Substitutions in a minibinder against an HTH cro/C1-type protein

The target was an HTH cro/C1-type domain-containing protein from Paucilactobacillus.

Target sequence: MKLIFDATQLNQLFGKELQNKRKLHRLSTHELSAQLQKHYDISVSAMTISRVERGSVVSSDKLFAIARFLDINLNEFINYLPSADEKLK

Starting binder sequence: SPFSREEIIEVFAPQLKELFRKLKERGYSEEEAREIVRGVLAPVKKRFGLSQSMFEEILSRAFS

Predicted structure:
């Protein structure tokens, strides 16, 4: 099956989706960092958020806090996949 | 960690179940749809540090 991105591409798409959601919430990376501390008592620096948005790895608790706060939804990845008809094109 | 195993599973499993259903609606065979869902969750497992048992439970719920 060639319709699935490799792990690097998927990490980059996930990071891009995090950035899109952060911007939809009208938050800078510094403001998001403050919100995560406020809501989850977890320290995630603005620099770490920026690196995660570019596809970098971070501890699972920090990543889950970001994803949960921003309401990330994995089924939105379907937007990057063709329909069965389109994969013949 | 402020997040329990069950809370993490309950966040991801419904999302992948929806993805699985949408893939079948788009015309993917069940086999293809399962492969795609696994392909989405595998890097998520690495990135979120999910145990193998959590990975399998999420998939089991998604395909149920």
């Amino acid at each position: 099956m060639k319709l699935i991105f490799d792990a690097t591409q998927l990490n980059q798409l996930f990071g891009k989706e995090l950035q899109n959601k952060r911007k939809l919430h009208r938050l800078s990376t510094h403001e998001l960092s403050a919100q995560l501390q406020k809501h989850y008592d977890i320290s995630v620096s603005a620099m770490t958020i920026s690196r995660v948005e570019r596809g970098s790895v971070v501890s699972s608790d920090k990543l889950f806090a970001i994803a949960r706060f921003l309401d990330i939804n994995l089924n939105e990845f379907i937007n990057y996949l063709p329909s069965a008809d389109e994969k013949l094109k | 960690s402020p997040f329990s195993r069950e809370e993490i599973i309950e966040v991801f499993a419904p999302q992948l179940k929806e993805l699985f259903r949408k893939l079948k609606e788009r015309g993917y065979s069940e086999e293809e749809a399962r492969e795609i869902v696994r392909g989405v969750l595998a890097p998520v497992k690495k990135r979120f540090g999910l145990s193998q048992s959590m990975f399998e439970e999420i998939l089991s719920r998604a395909f149920s």

All structures and effects reported here were computed by prediction, not measured.

1. The first variant put glutamine in place of Lys22, in the binder's helix 1, and phenylalanine in place of loop residue Gly27. Lys22 hydrogen-bonded to the target's Asn75 and lay against Ile78; Gly27 grazed Ala84. Predicted affinity went down, so the starting design remained the template. Neither new residue made steady contact, and binder Arg26 lost its hydrogen bonds to the target backbone, a possible cause.

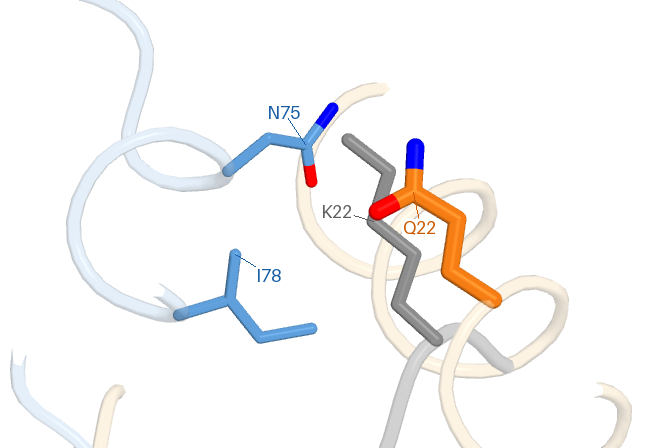
Glutamine in place of Lys22 near target Asn75 and Ile78, with the old side chain gray, the new orange and target residues blue. In every panel, a dashed line is a polar contact in that particular model; some don't hold up in repeat predictions, and the text doesn't count them.

2. Isoleucine in place of Phe3 was paired with phenylalanine in place of Lys22. Phe3, in the binder's opening loop, rested on target Tyr40, Phe64 and Ala65; Lys22 bonded to Asn75. Together, the substitutions appeared to strongly disfavor predicted binding. No reliable placement emerged, leaving no contacts to interpret.

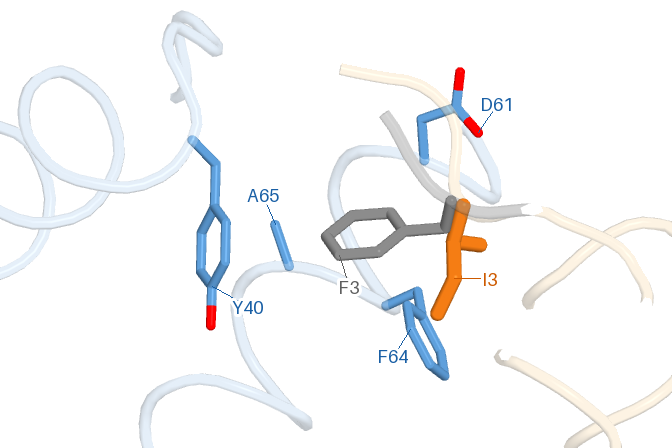
Isoleucine in place of Phe3, overlaid on the template's pose, near target Tyr40, Phe64 and Ala65.

3. Helix 2 received methionine in place of Pro43, which touched target Ala7 and Leu10, and glutamate in place of Lys46, which had no lasting contact. The change was strongly affinity-enhancing in the model, and this variant became the template. Met43 reached target Leu10, Asn11, Phe14 and Phe77, while Glu46 stayed unengaged. A flexible, nonpolar chain plausibly filled this patch better, and removing proline may have steadied the helix, though neither substitution was tested alone.

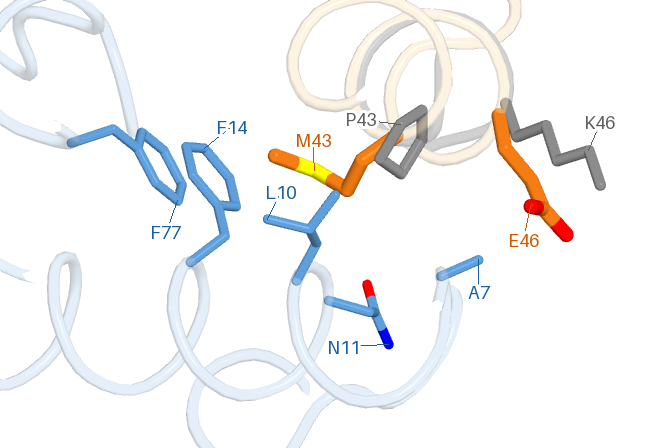
Methionine in place of Pro43 and glutamate in place of Lys46, with target Leu10, Asn11, Phe14 and Phe77.

4. Further along helix 2 came leucine in place of Arg47 and methionine in place of Phe48. Arg47 hydrogen-bonded to target Asn11 and the Val52 backbone; Phe48 nestled among Phe14, Leu63, Phe64 and Ala67. The interface was predicted to bind much worse. Leu47 kept nonpolar contacts but none of those bonds, and Met48 missed target Phe64 and Ala67. Either loss could have mattered.

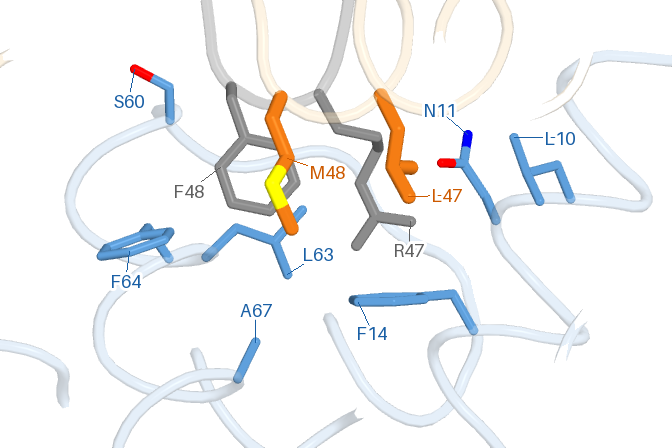
Leucine in place of Arg47 and methionine in place of Phe48, with target Asn11, Phe14, Leu63 and Phe64.

5. Tyrosine went in place of Leu16, a helix 1 residue resting on target Leu74. Predicted affinity fell sharply. Tyr16 met target Asn75 instead, and binder Phe12 and Gln15 also lost hold of Leu74. The bulky ring probably disrupted their shared fit.

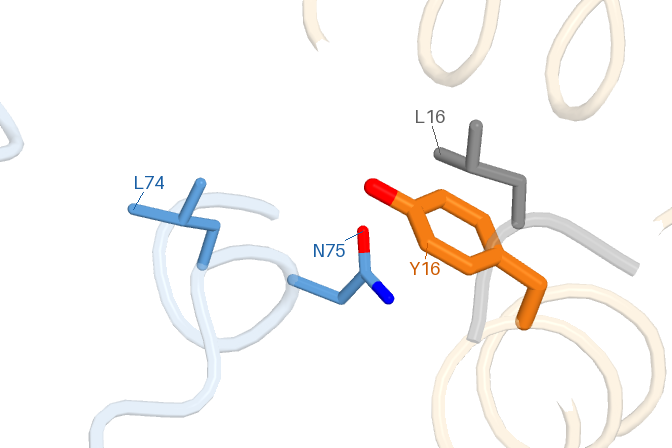
Tyrosine in place of Leu16, with target Leu74 and Asn75.

6. This variant had histidine in place of Arg47, the partner of target Asn11 and Val52, and threonine in place of Gly49, a loop residue skimming Ser60. The pair appeared to weigh heavily against predicted binding. His47 bonded to target Asn11 and Ser60 but not to the Asn11 and Val52 backbone, perhaps for lack of reach. Thr49 remained marginal.

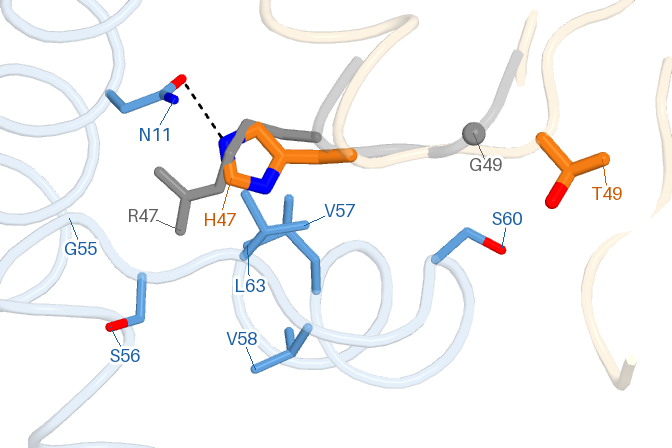
Histidine in place of Arg47 and threonine in place of Gly49, with target Asn11, Val57, Ser60 and Leu63.

7. Methionine in place of Arg47 was tried singly, at the position bonding to target Asn11 and Val52. The substitution was affinity-reducing in the modelled complex. Met47 lay against target Leu10 and Phe14 without hydrogen bonds, suggesting that a long chain also needed arginine's polar tip.

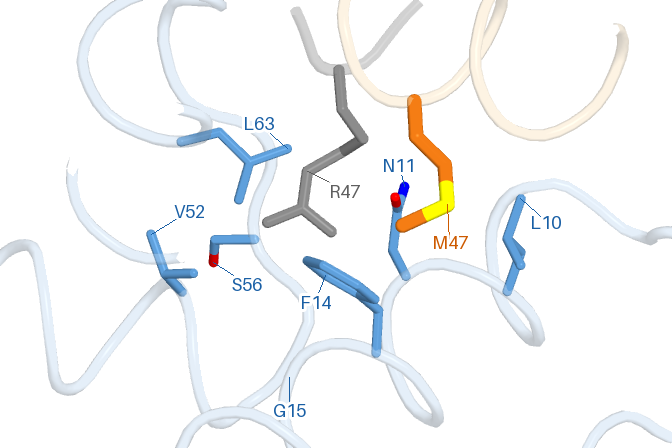
Methionine in place of Arg47, with target Leu10, Asn11, Phe14 and Val52.

8. Methionine in place of Phe3 accompanied valine in place of Ile8, in helix 1. Both old residues touched target Phe64, and Phe3 also met Tyr40 and Ala65. The interface was predicted to bind about the same, and the template was kept. Both new residues touched only Phe64, and binder Glu7 lost a salt bridge to target Arg68. New contacts from binder Leu19 and Tyr28 may have compensated.

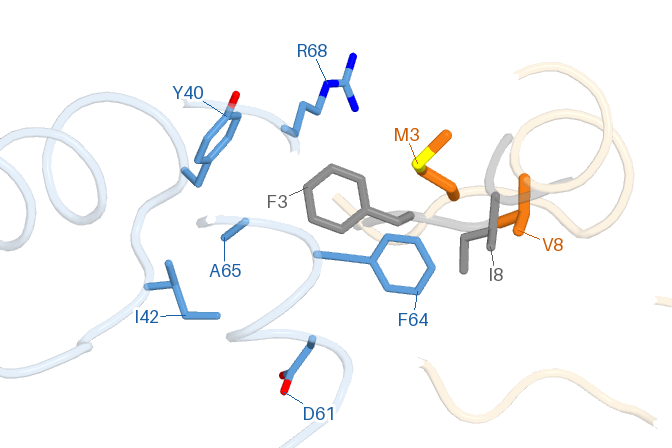
Methionine in place of Phe3 and valine in place of Ile8, with target Tyr40, Phe64 and Ala65.

9. Isoleucine in place of Phe3, the ring against target Tyr40, Phe64 and Ala65, was then tried alone. Predicted affinity declined. Ile3 touched target Asp61 and Phe64, and binder Gln15 lost its bond to target Ile72. Since methionine was tolerated alongside Val8, isoleucine's branched shape may have mattered more than the missing ring.

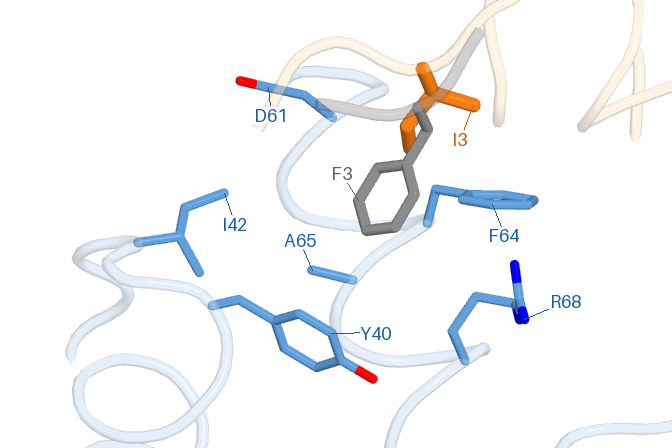
Isoleucine in place of Phe3, with target Tyr40, Asp61, Phe64 and Ala65.

10. Asparagine in place of Gln15 was combined with glutamate in place of Met43. From helix 1, Gln15 hydrogen-bonded to the target backbone at Ile72 and Leu74; Met43 covered Leu10, Phe14 and Phe77. Jointly, they appeared highly unfavorable for predicted binding. The model could not place the binder with confidence. A shortened hydrogen-bonding arm or a charge in a nonpolar patch could have been responsible.

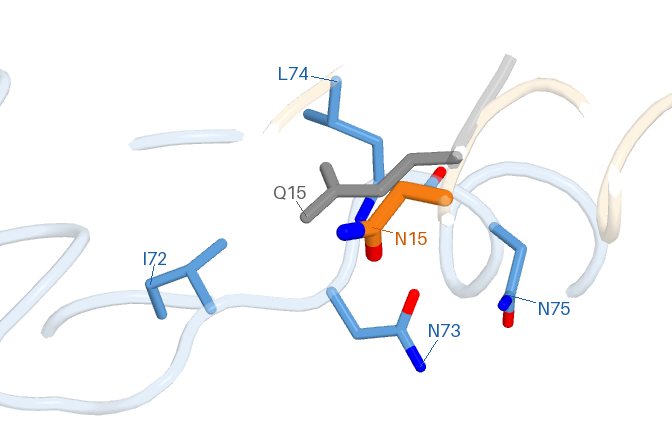
Asparagine in place of Gln15, with target Ile72, Asn73, Leu74 and Asn75.

11. Helix 1 took methionine in place of Phe12, which contacted target Phe64 and Leu74. In the model, this was an affinity-reducing substitution. Met12 kept both partners, so the contacts did not explain the drop; a rigid ring may simply have fitted more snugly.

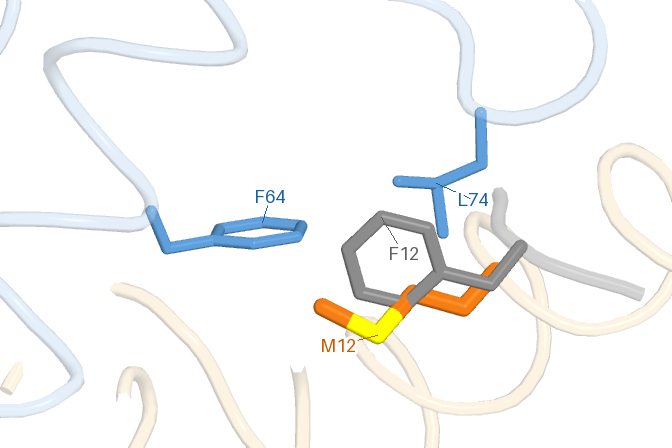
Methionine in place of Phe12, with target Phe64 and Leu74.

12. The same helix received glycine in place of Leu16, which lay on target Leu74, and glutamine in place of Leu19, which lay on Asn75 and Ile78. Modelled binding was far worse. Gly16 lost steady contact, while Gln19 kept its partners and bonded to the Leu74 backbone. That bond apparently could not offset reduced nonpolar cover or glycine's tendency to loosen helices.

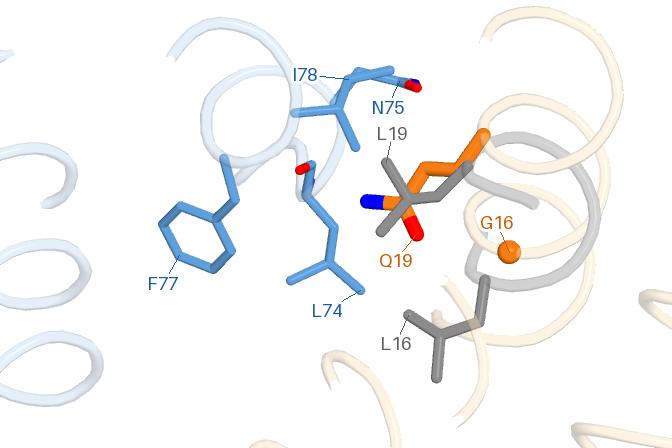
Glutamine in place of Leu19 and glycine in place of Leu16, with target Leu74, Asn75 and Ile78.

13. Next came methionine in place of Leu16, beside target Leu74, and serine in place of Arg47, which spanned Asn11, Val52, Gly55 and Leu63. Predicted affinity dropped steeply. Met16 still touched Leu74, but Ser47 retained only a bond to Asn11. Losing arginine's reach was the likelier cause, though the variant did not isolate it.

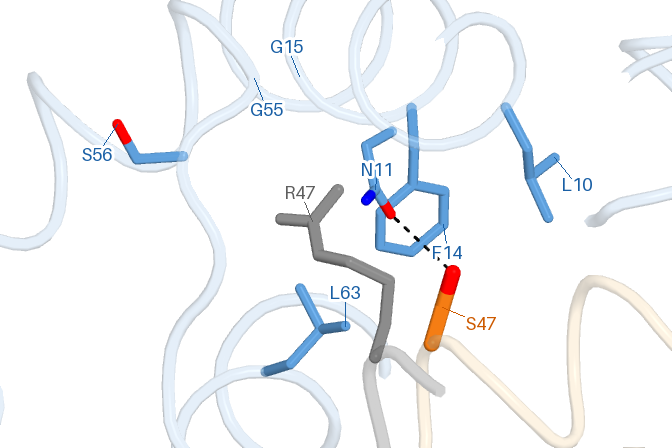
Serine in place of Arg47, with target Asn11, Gly55 and Leu63.

14. Tyrosine in place of Gln15 was joined by serine in place of Gly49. Gln15 bonded to the target backbone at Ile72 and Leu74, whereas Gly49 only brushed Ser60. The combination appeared to disfavor predicted binding greatly. No dependable binding arrangement was found; tyrosine probably could not reproduce glutamine's bonds.

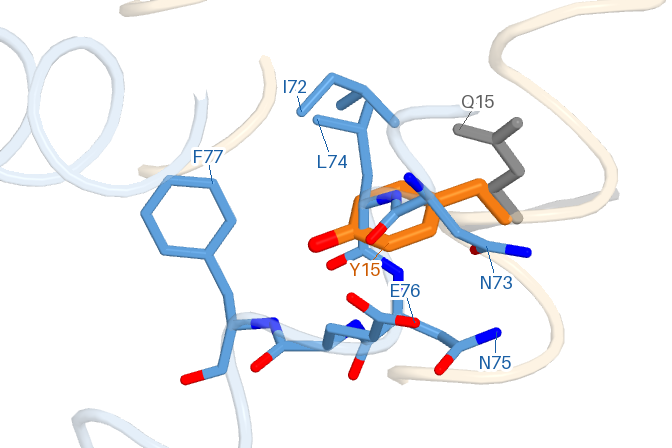
Tyrosine in place of Gln15, overlaid on the template's pose, near target Ile72, Asn73 and Leu74.

15. This variant carried glycine in place of Glu18, which touched target Asn75 from helix 1, and phenylalanine in place of Met43, which met Leu10, Asn11, Phe14 and Phe77. The change was strongly affinity-reducing in the prediction. Gly18 hardly reached Asn75. Phe43 kept the same partners, but binder Arg47 lost its bonds to the target backbone. The ring may have displaced it, or glycine may have weakened helix 1.

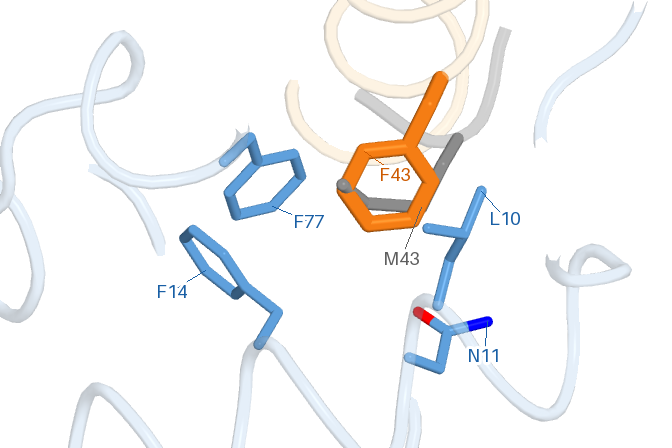
Phenylalanine in place of Met43, with target Leu10, Asn11, Phe14 and Phe77.

16. The opening loop received isoleucine in place of Pro2, which had no steady target contact. The interface was predicted to bind better, making this the template. Ile2 settled against target Ile42 and Asp61 and formed a backbone hydrogen bond to Asp61. Both the larger nonpolar chain and the backbone NH, which proline lacks, probably helped.

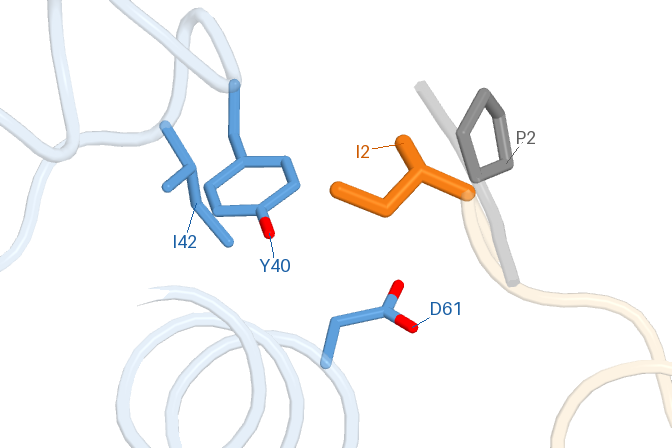
Isoleucine in place of Pro2, with target Tyr40, Ile42 and Asp61.

17. Alanine in place of Gly39, in helix 2, came with leucine in place of Gly49. The glycines grazed target Leu10 and Ser60, respectively. Predicted affinity went up, and both substitutions entered the template. The new side chains made only glancing contact, but binder Phe48 gained a backbone hydrogen bond to target Ser60. A stiffer binder backbone may explain the gain, which could not be assigned to either substitution.

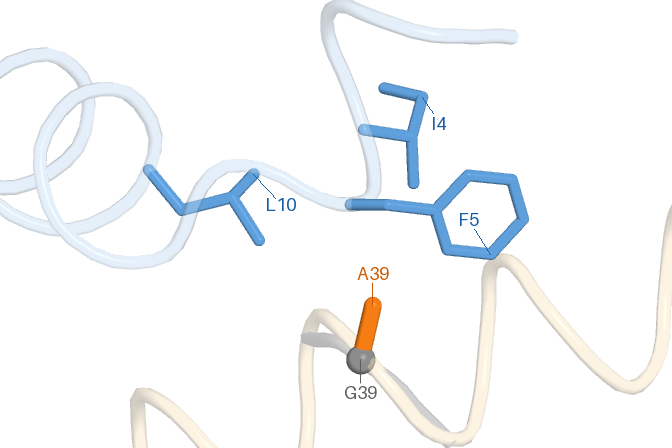
Alanine in place of Gly39, with target Phe5 and Leu10.

18. Proline in place of Ile2 was paired with valine in place of Phe12. Ile2 engaged target Ile42 and Asp61; Phe12 lay on Phe64 and Leu74. Together, they appeared to strongly disfavor predicted binding. Pro2 lost the Asp61 bond and Val12 scarcely reached either partner. Both probably contributed, given the earlier single substitutions at these positions.

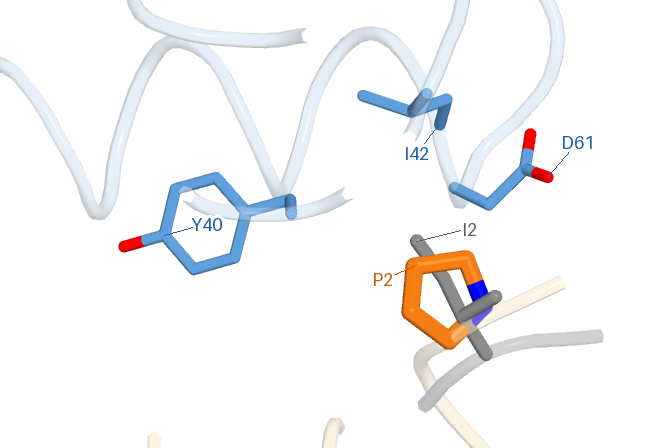
Proline in place of Ile2, with target Tyr40, Ile42 and Asp61.

The best design was variant 17, carrying Ile2, Ala39, Met43, Glu46 and Leu49. Its modelled interface was confident, and it was predicted to bind far better than the starting design.

Final binder sequence: SIFSREEIIEVFAPQLKELFRKLKERGYSEEEAREIVRAVLAMVKERFLLSQSMFEEILSRAFS

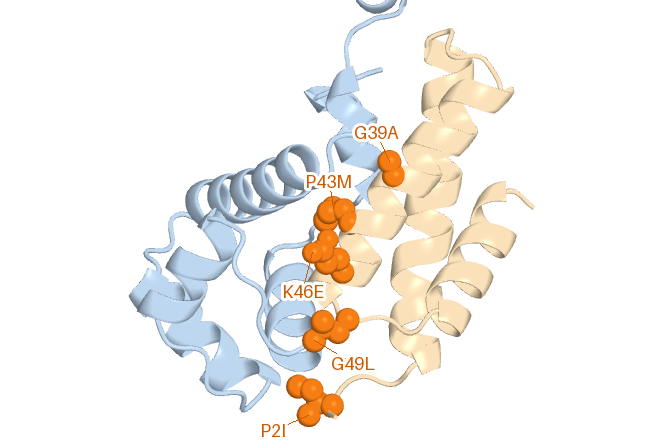
The final complex, with the target pale blue, the binder pale orange and side chains that differ from the start as orange spheres.

The predictions favored nonpolar packing anchored by hydrogen bonds to the target backbone. On the binder, that meant isoleucine at position 2, phenylalanine at 3, 12 and 48 around target Phe64, leucine at 16 against target Leu74, and methionine at 43 against target Leu10, Phe14 and Phe77. The favored polar anchors were Gln15, facing target Ile72 and Leu74, and Arg47, facing target Asn11 and Val52, with binder Lys22 and Arg26 adding further bonds.

Single substitutions argued against proline at binder position 2, isoleucine at 3, methionine at 12 or 47, and tyrosine at 16. Less directly, paired substitutions argued against replacing Gln15, shortening Arg47, putting a charge or ring at 43, and introducing glycine into helix 1.